Designing a helical minibinder against a RusA family endodeoxyribonuclease

A tryptophan in a surface loop is the most distinctive residue of this site on a RusA family crossover junction endodeoxyribonuclease from Nitrobacteraceae. Around it lie further loop residues and a helix bearing both positive and negative charges. Every structure and outcome described here is computed, and none has been measured.

Target sequence: MTFPVEIRIDETPVSLQARAESKANWKDRVRRAVDQTLDLSGWATESPVAVTIFYFPDGPMIGDVDNIVKLILDGMKPRVYVDDAQVYRVVAQKFEPDEPSEFTNPTESLAAAIDADRPMVYIRIDSRSTQELQ

Starting binder, 91 residues: SSPPEKLRAKLKKLIEEGKPYEEIKQGSLDLEYELAEDLYDQLGEARRKLKGGDKEIEREIRNLEQQIRNLKAAMDEVAPVLREIERKEKQ

Predicted complex (target, then binder):
Amino acid sequence: MTFPVEIRIDETPVSLQARAESKANWKDRVRRAVDQTLDLSGWATESPVAVTIFYFPDGPMIGDVDNIVKLILDGMKPRVYVDDAQVYRVVAQKFEPDEPSEFTNPTESLAAAIDADRPMVYIRIDSRSTQELQ
Amino acid sequence: SSPPEKLRAKLKKLIEEGKPYEEIKQGSLDLEYELAEDLYDQLGEARRKLKGGDKEIEREIRNLEQQIRNLKAAMDEVAPVLREIERKEKQ
Repeated sequence: MTFPVEIRIDETPVSLQARAESKANWKDRVRRAVDQTLDLSGWATESPVAVTIFYFPDGPMIGDVDNIVKLILDGMKPRVYVDDAQVYRVVAQKFEPDEPSEFTNPTESLAAAIDADRPMVYIRIDSRSTQELQ
Repeated sequence: SSPPEKLRAKLKKLIEEGKPYEEIKQGSLDLEYELAEDLYDQLGEARRKLKGGDKEIEREIRNLEQQIRNLKAAMDEVAPVLREIERKEKQ
């Protein structure tokens, strides 16, 4: 697979504190979005990865932004990466409708997320290149 | 049967049932997730149990790693079959 991997999901992300059924359904939605994005392109990396989560709610966010992280990470296993230890950095940020925000030179995928109807979740996965550790 | 044999059998069954391309693809991916999750869970557990010099656990780890490589190879073989099914469906 080719990095960065960029995924857009046009649904409200489910909090870790939600009911079990809602959490399971949301993880399945994340898995489907990963599959649609990757299609037939390869298998999970074993390299370290960094994950960026931008959430664009349709109003003031209900709940805490950190509570949306775990289920998104879980839903990307094992298709994107296979072990939580591979994730060395997580960025999670909300962008509520009335708050100013600026994005410098967004990718096509991020630009589409910014312009889309809300709610929108944008997920980016970067893989660290193989290091020269001779 | 091995994880690669299960994957190939699932693909064959879905094809023989005449399922549309999207169902064959999703059925294959669902089974890939199931098989990979199981093998990686076992590998993670074995790695956590490893104490230096335990040859039985080291052998288990090598066996799991080989099974994962074999599963990945089977997934790579499935991809061109799925592409051909898609091509024929769109003719």

The binder meets the site with its second and third helices. Each variant carries mutations in the binder and is compared with the parent sequence, the best design up to that point.

1. Y33F removes the hydroxyl from a helix 2 tyrosine that touches the target's Arg31, Pro78 and Arg79 and hydrogen-bonds to its Asp35. The calculation favors the variant, which becomes the parent sequence. Phe33 keeps only the Pro78 contact, while the binder's Asp30 gains a salt bridge to the target's Arg32 and its Tyr40 a hydrogen bond to the target's Trp43. A nonpolar ring may settle better against proline.

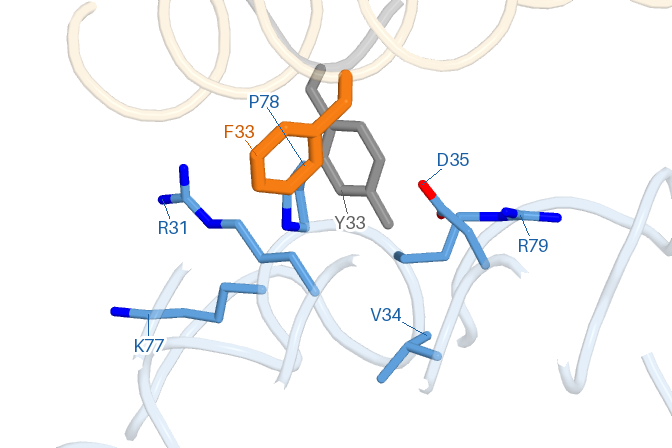
Y33F near the target's Arg31, Asp35, Pro78 and Arg79, with the old side chain gray, the new one orange and target residues blue. The close-ups each come from a single predicted structure, whose polar contacts are dashed; a bond that most other predictions lack is treated as absent in the text.

2. G44K adds a side chain to helix 2 where glycine has no lasting target contact. This too is favored and is carried forward. Lys44 forms a salt bridge with the target's Asp83, and the new charge pair probably accounts for the gain, perhaps helped by lysine's greater helix propensity.

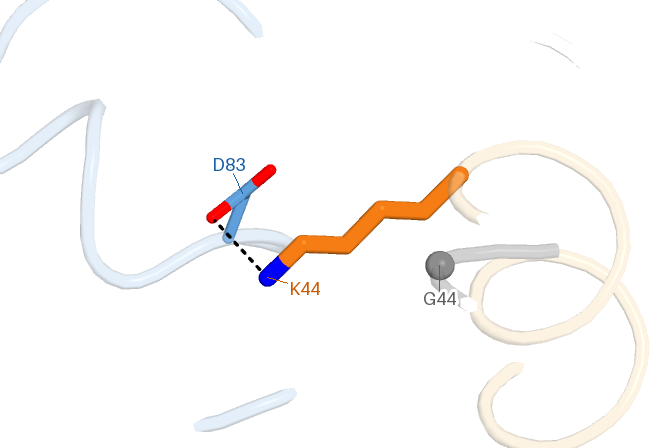
G44K beside the target's Asp83.

3. F33L replaces the ring that now lies against the target's Pro78 and Arg79. The calculation strongly disfavors it. Leucine reaches both residues, so the contacts alone do not explain the loss, although a flat ring may fit them better than a branched chain.

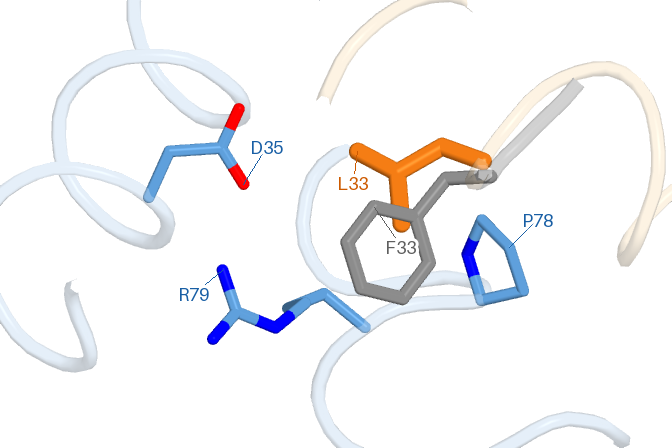
F33L with the target's Asp35, Pro78 and Arg79.

4. E37Y/K44H alters two charged residues of helix 2: Glu37 pairs with the target's Arg31 and touches Pro78, and Lys44 pairs with its Asp83. The variant is disfavored. The new rings still meet Pro78 and Asp83, but both salt bridges disappear. That is a plausible cause, though the two mutations cannot be judged separately.

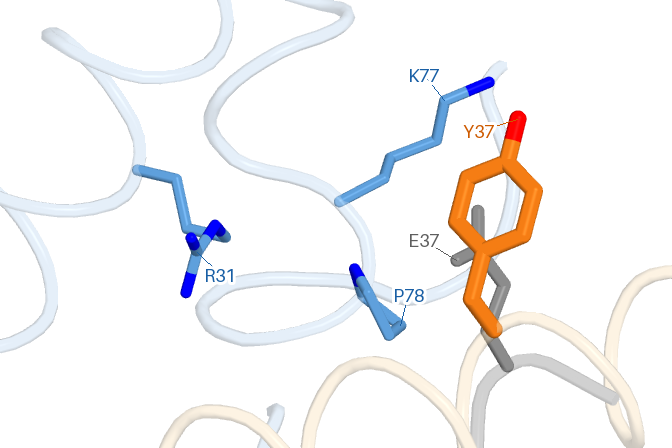
E37Y with the target's Arg31, Lys77 and Pro78.

5. K44Y/K72I exchanges the partner of the target's Asp83 along with a helix 3 lysine that rests on the target's Trp43. Here the calculation is strongly unfavorable and yields no reliable placement of the binder. Losing either long, positively charged side chain could be responsible.

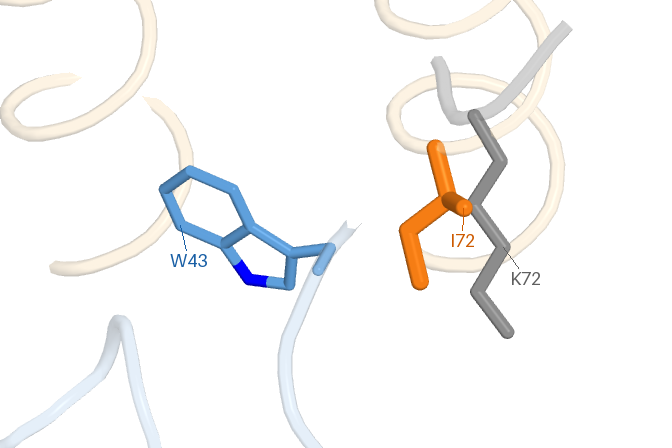
K72I beside the target's Trp43.

6. In K25R/M75F, the outgoing helix 2 lysine pairs with the target's Asp39 and touches its Leu40, which the helix 3 methionine only grazes. Favored by the calculation, the pair enters the parent sequence. Arg25 keeps the lysine's contacts and adds a hydrogen bond to the backbone of the target's Asp35, while Phe75 settles against Leu40. The extra hydrogen-bond donors of arginine and the broader nonpolar face of phenylalanine may each contribute.

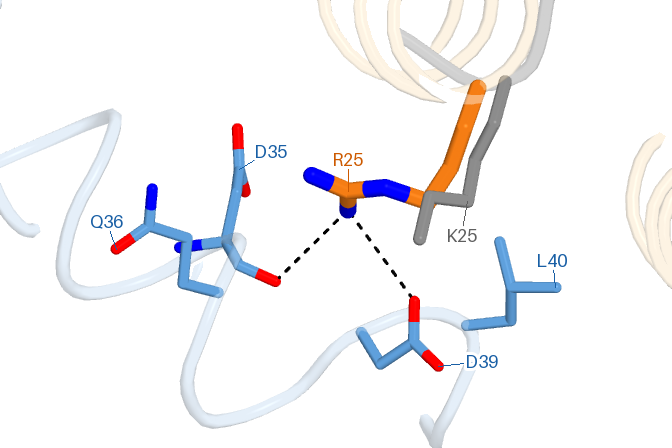
K25R among the target's Asp35, Gln36, Asp39 and Leu40.

7. L82Y enlarges another helix 3 neighbor of the target's Leu40. The result is disfavored. Tyrosine touches the same residue and gains no other partner, so its bulk and hydroxyl may be a burden where a compact aliphatic group suffices.

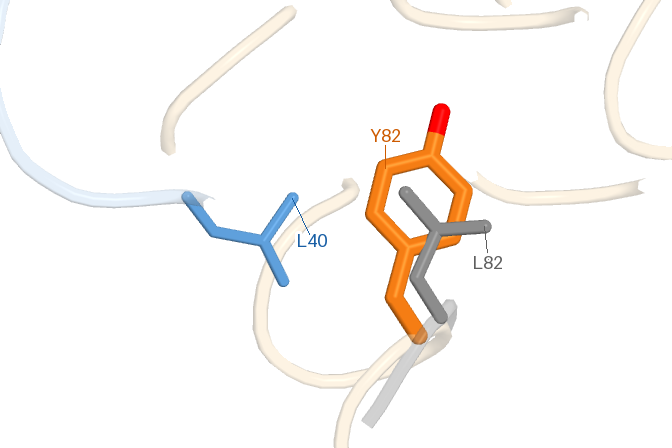
L82Y beside the target's Leu40.

8. L29A/Y40R changes two helix 2 residues, a leucine lying against the target's Asp35 and a tyrosine that hydrogen-bonds to its Trp43 and contacts Val82. The calculation strongly disfavors the combination, and no dependable arrangement of the complex emerges. Alanine offers less surface and arginine puts charge near nonpolar groups, but either could be the main cause.

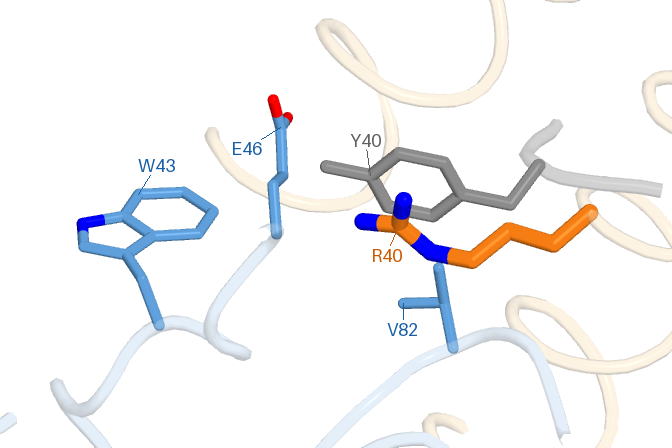
Y40R with the target's Trp43, Glu46 and Val82.

9. K72N shortens the lysine that lies on the target's Trp43. It is strongly disfavored. Asn72 scarcely reaches the indole, and several helix 2 contacts rearrange. This single mutation isolates the value of Lys72, whose methylene chain and positive charge probably both suit an aromatic face.

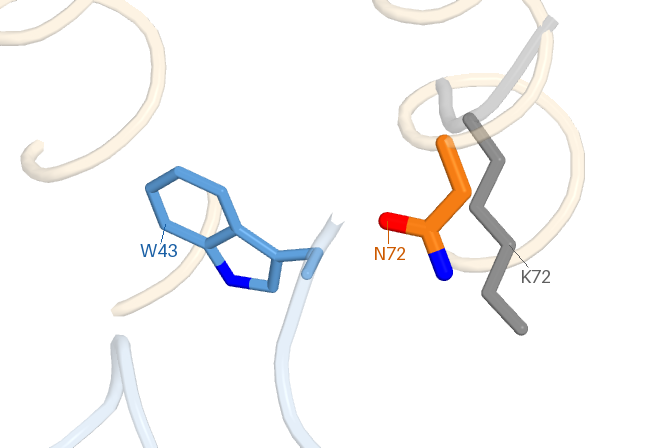
K72N beside the target's Trp43.

10. E34D/E37G shortens one helix 2 glutamate that has no lasting target contact and removes the side chain of another that touches the target's Pro78. The calculation favors this variant, making it the parent sequence. Asp34 forms a salt bridge with the target's Arg31, while Gly37 hardly meets Pro78. The binder's Asp30 also gains a backbone hydrogen bond with Arg31, and its Leu29 reaches the target's Leu40. Better engagement of Arg31 may explain the gain, though neither mutation is tested alone.

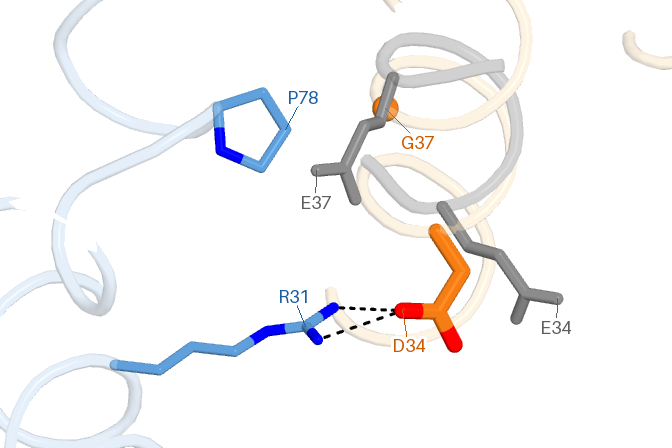
E34D and E37G with the target's Arg31 and Pro78.

11. L29F/Y40L replaces the leucine contacting the target's Asp35 and Leu40, together with the tyrosine contacting its Trp43, Glu46 and Val82. The calculation comes out strongly against it. Phe29 adds a contact with the target's Asp39, but the leucine at binder position 40 retains only Val82, and the binder's Phe33 leaves Trp43. Poorer enclosure of the tryptophan is a possible reason, as is crowding by the new ring.

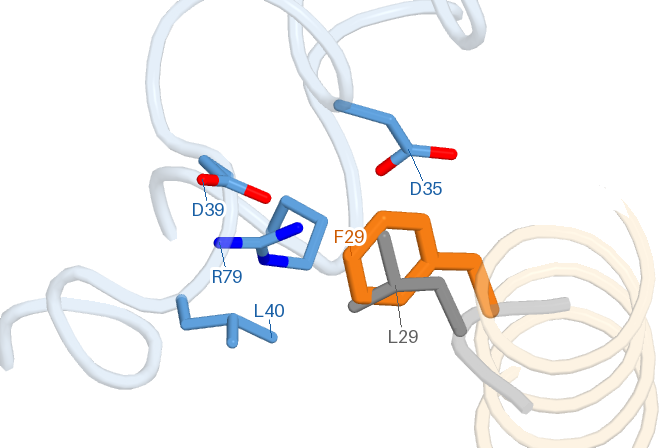
L29F with the target's Asp35, Asp39, Leu40 and Arg79.

12. E32A/D76E trims a helix 2 glutamate that touches the target's Trp43 and lengthens a helix 3 aspartate with no regular partner. The variant is favored and is adopted as the parent sequence. Neither new residue holds a target contact, and the binder's Tyr40 loses its packing with Trp43 while keeping the hydrogen bond. The contacts do not explain the gain, although both mutations generally raise helix propensity.

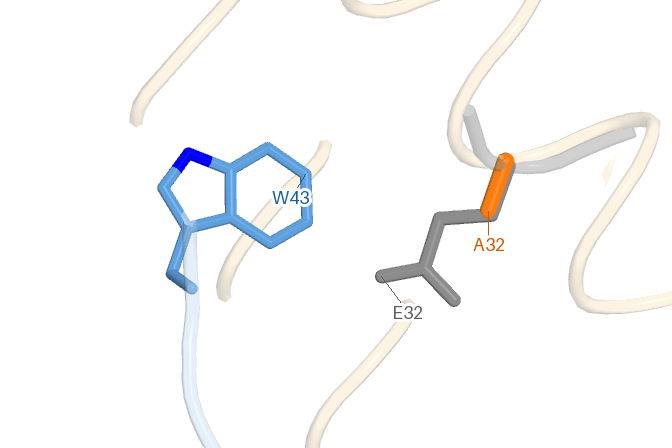
E32A beside the target's Trp43.

13. F33T puts a small polar residue in place of the ring, which by now touches the target's Trp43, Pro78 and Arg79. The calculation disfavors it. Thr33 meets the target's Arg31 and Pro78 but loses the other two partners. Ring shape again seems to matter more than size or hydrophobicity, since leucine cost more in an earlier parent sequence.

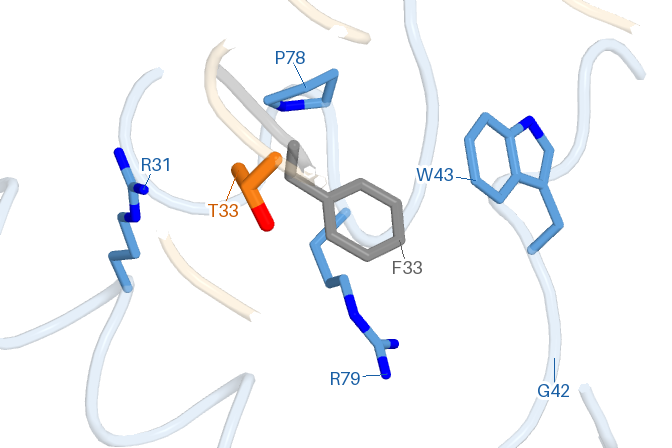
F33T with the target's Arg31, Trp43, Pro78 and Arg79.

14. F33Y/K44G restores two starting residues, replacing the phenylalanine at the target's Trp43, Pro78 and Arg79 and the lysine paired with its Asp83. This reversal is strongly disfavored, leaving the binder's position uncertain. The result agrees with the separate gains in variants 1 and 2, and suggests that the later mutations do not compensate.

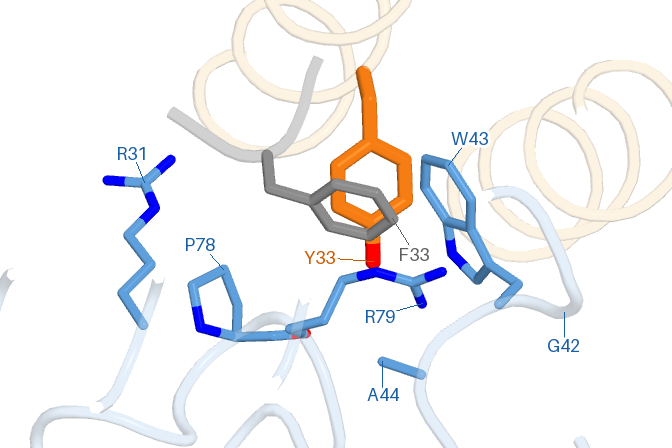
F33Y laid onto the earlier design's pose, with the target's Arg31, Trp43, Pro78 and Arg79.

15. R83M removes the charge from a helix 3 residue that touches the target's Leu40. The calculation is essentially indifferent, and the parent sequence stays. Met83 makes no lasting contact, and the binder's Arg25 loses a hydrogen bond to the target's Gln36. Both interactions appear dispensable here.

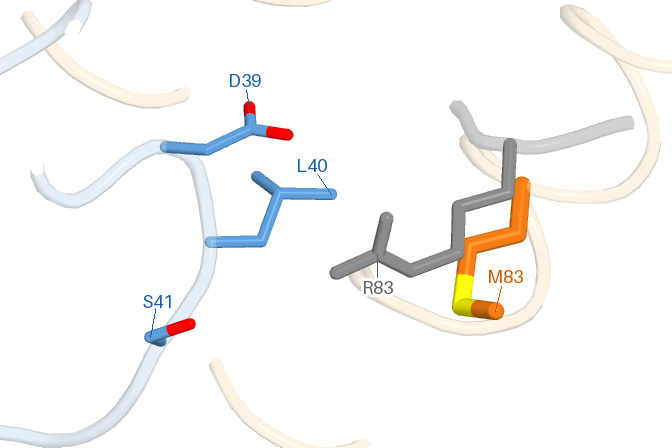
R83M near the target's Asp39, Leu40 and Ser41.

16. F33Q/K72A changes two neighbors of the target's Trp43, the phenylalanine also touching Pro78 and Arg79. It is strongly disfavored by the calculation. Gln33 keeps all three partners and adds hydrogen bonds to the target's Arg31 and Asp35, but Ala72 loses contact and the binder's Tyr40 no longer hydrogen-bonds to Trp43. New polar bonds apparently do not make up for the ring and the lysine, each of which matters in single mutants.

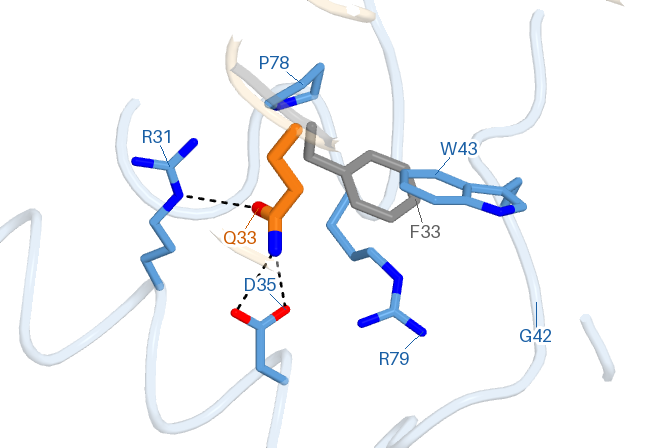
F33Q with the target's Arg31, Asp35, Trp43, Pro78 and Arg79.

17. F33L/Y40L replaces two helix 2 rings that between them contact the target's Trp43, Glu46, Pro78, Arg79 and Val82. The calculation strongly disfavors the pair and cannot place the binder with confidence. F33L was already costly alone, so this says little about Y40L.

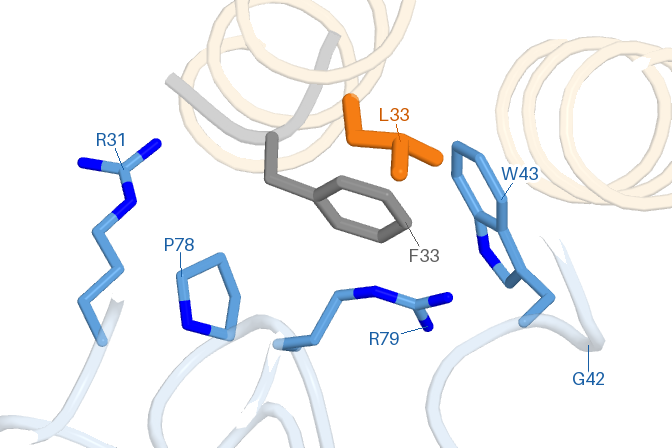
F33L laid onto the earlier design's pose, with the target's Arg31, Trp43, Pro78 and Arg79.

The best design is variant 12, which carries K25R/E32A/Y33F/E34D/E37G/G44K/M75F/D76E. The calculation strongly favors it over the starting binder and predicts its interface with confidence.

Final binder: SSPPEKLRAKLKKLIEEGKPYEEIRQGSLDLAFDLAGDLYDQLKEARRKLKGGDKEIEREIRNLEQQIRNLKAAFEEVAPVLREIERKEKQ

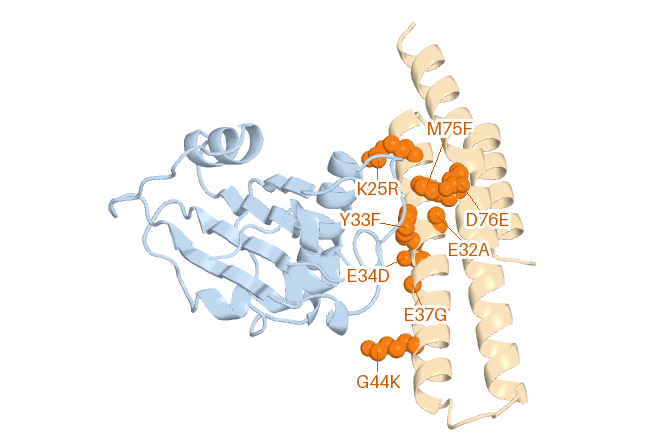
The final complex, with the target pale blue, the binder pale orange and side chains that differ from the start as orange spheres.

The predictions favor a binder that surrounds the target's Trp43 and Leu40 with largely nonpolar surface and pairs the charges nearby. The clearest preferences, each supported by single mutants, are phenylalanine at binder position 33 against the target's Trp43, Pro78 and Arg79, a long lysine at 72 against Trp43, and lysine at 44 opposite the target's Asp83. Around the target's Leu40, the binder's Leu82 is preferred to tyrosine, while position 83 tolerates methionine.

Evidence from paired mutations is less direct. It supports keeping the binder's Leu29 and Tyr40, with Arg25 facing the target's Asp39, Phe75 covering its Leu40 and Trp43, and Asp34 facing its Arg31. The predictions argue against leucine, a small polar residue or an added ring hydroxyl at position 33, a short side chain at 72, and loss of the positive charge at 44. Extra contacts do not by themselves make a variant favored, particularly when those around the tryptophan are given up.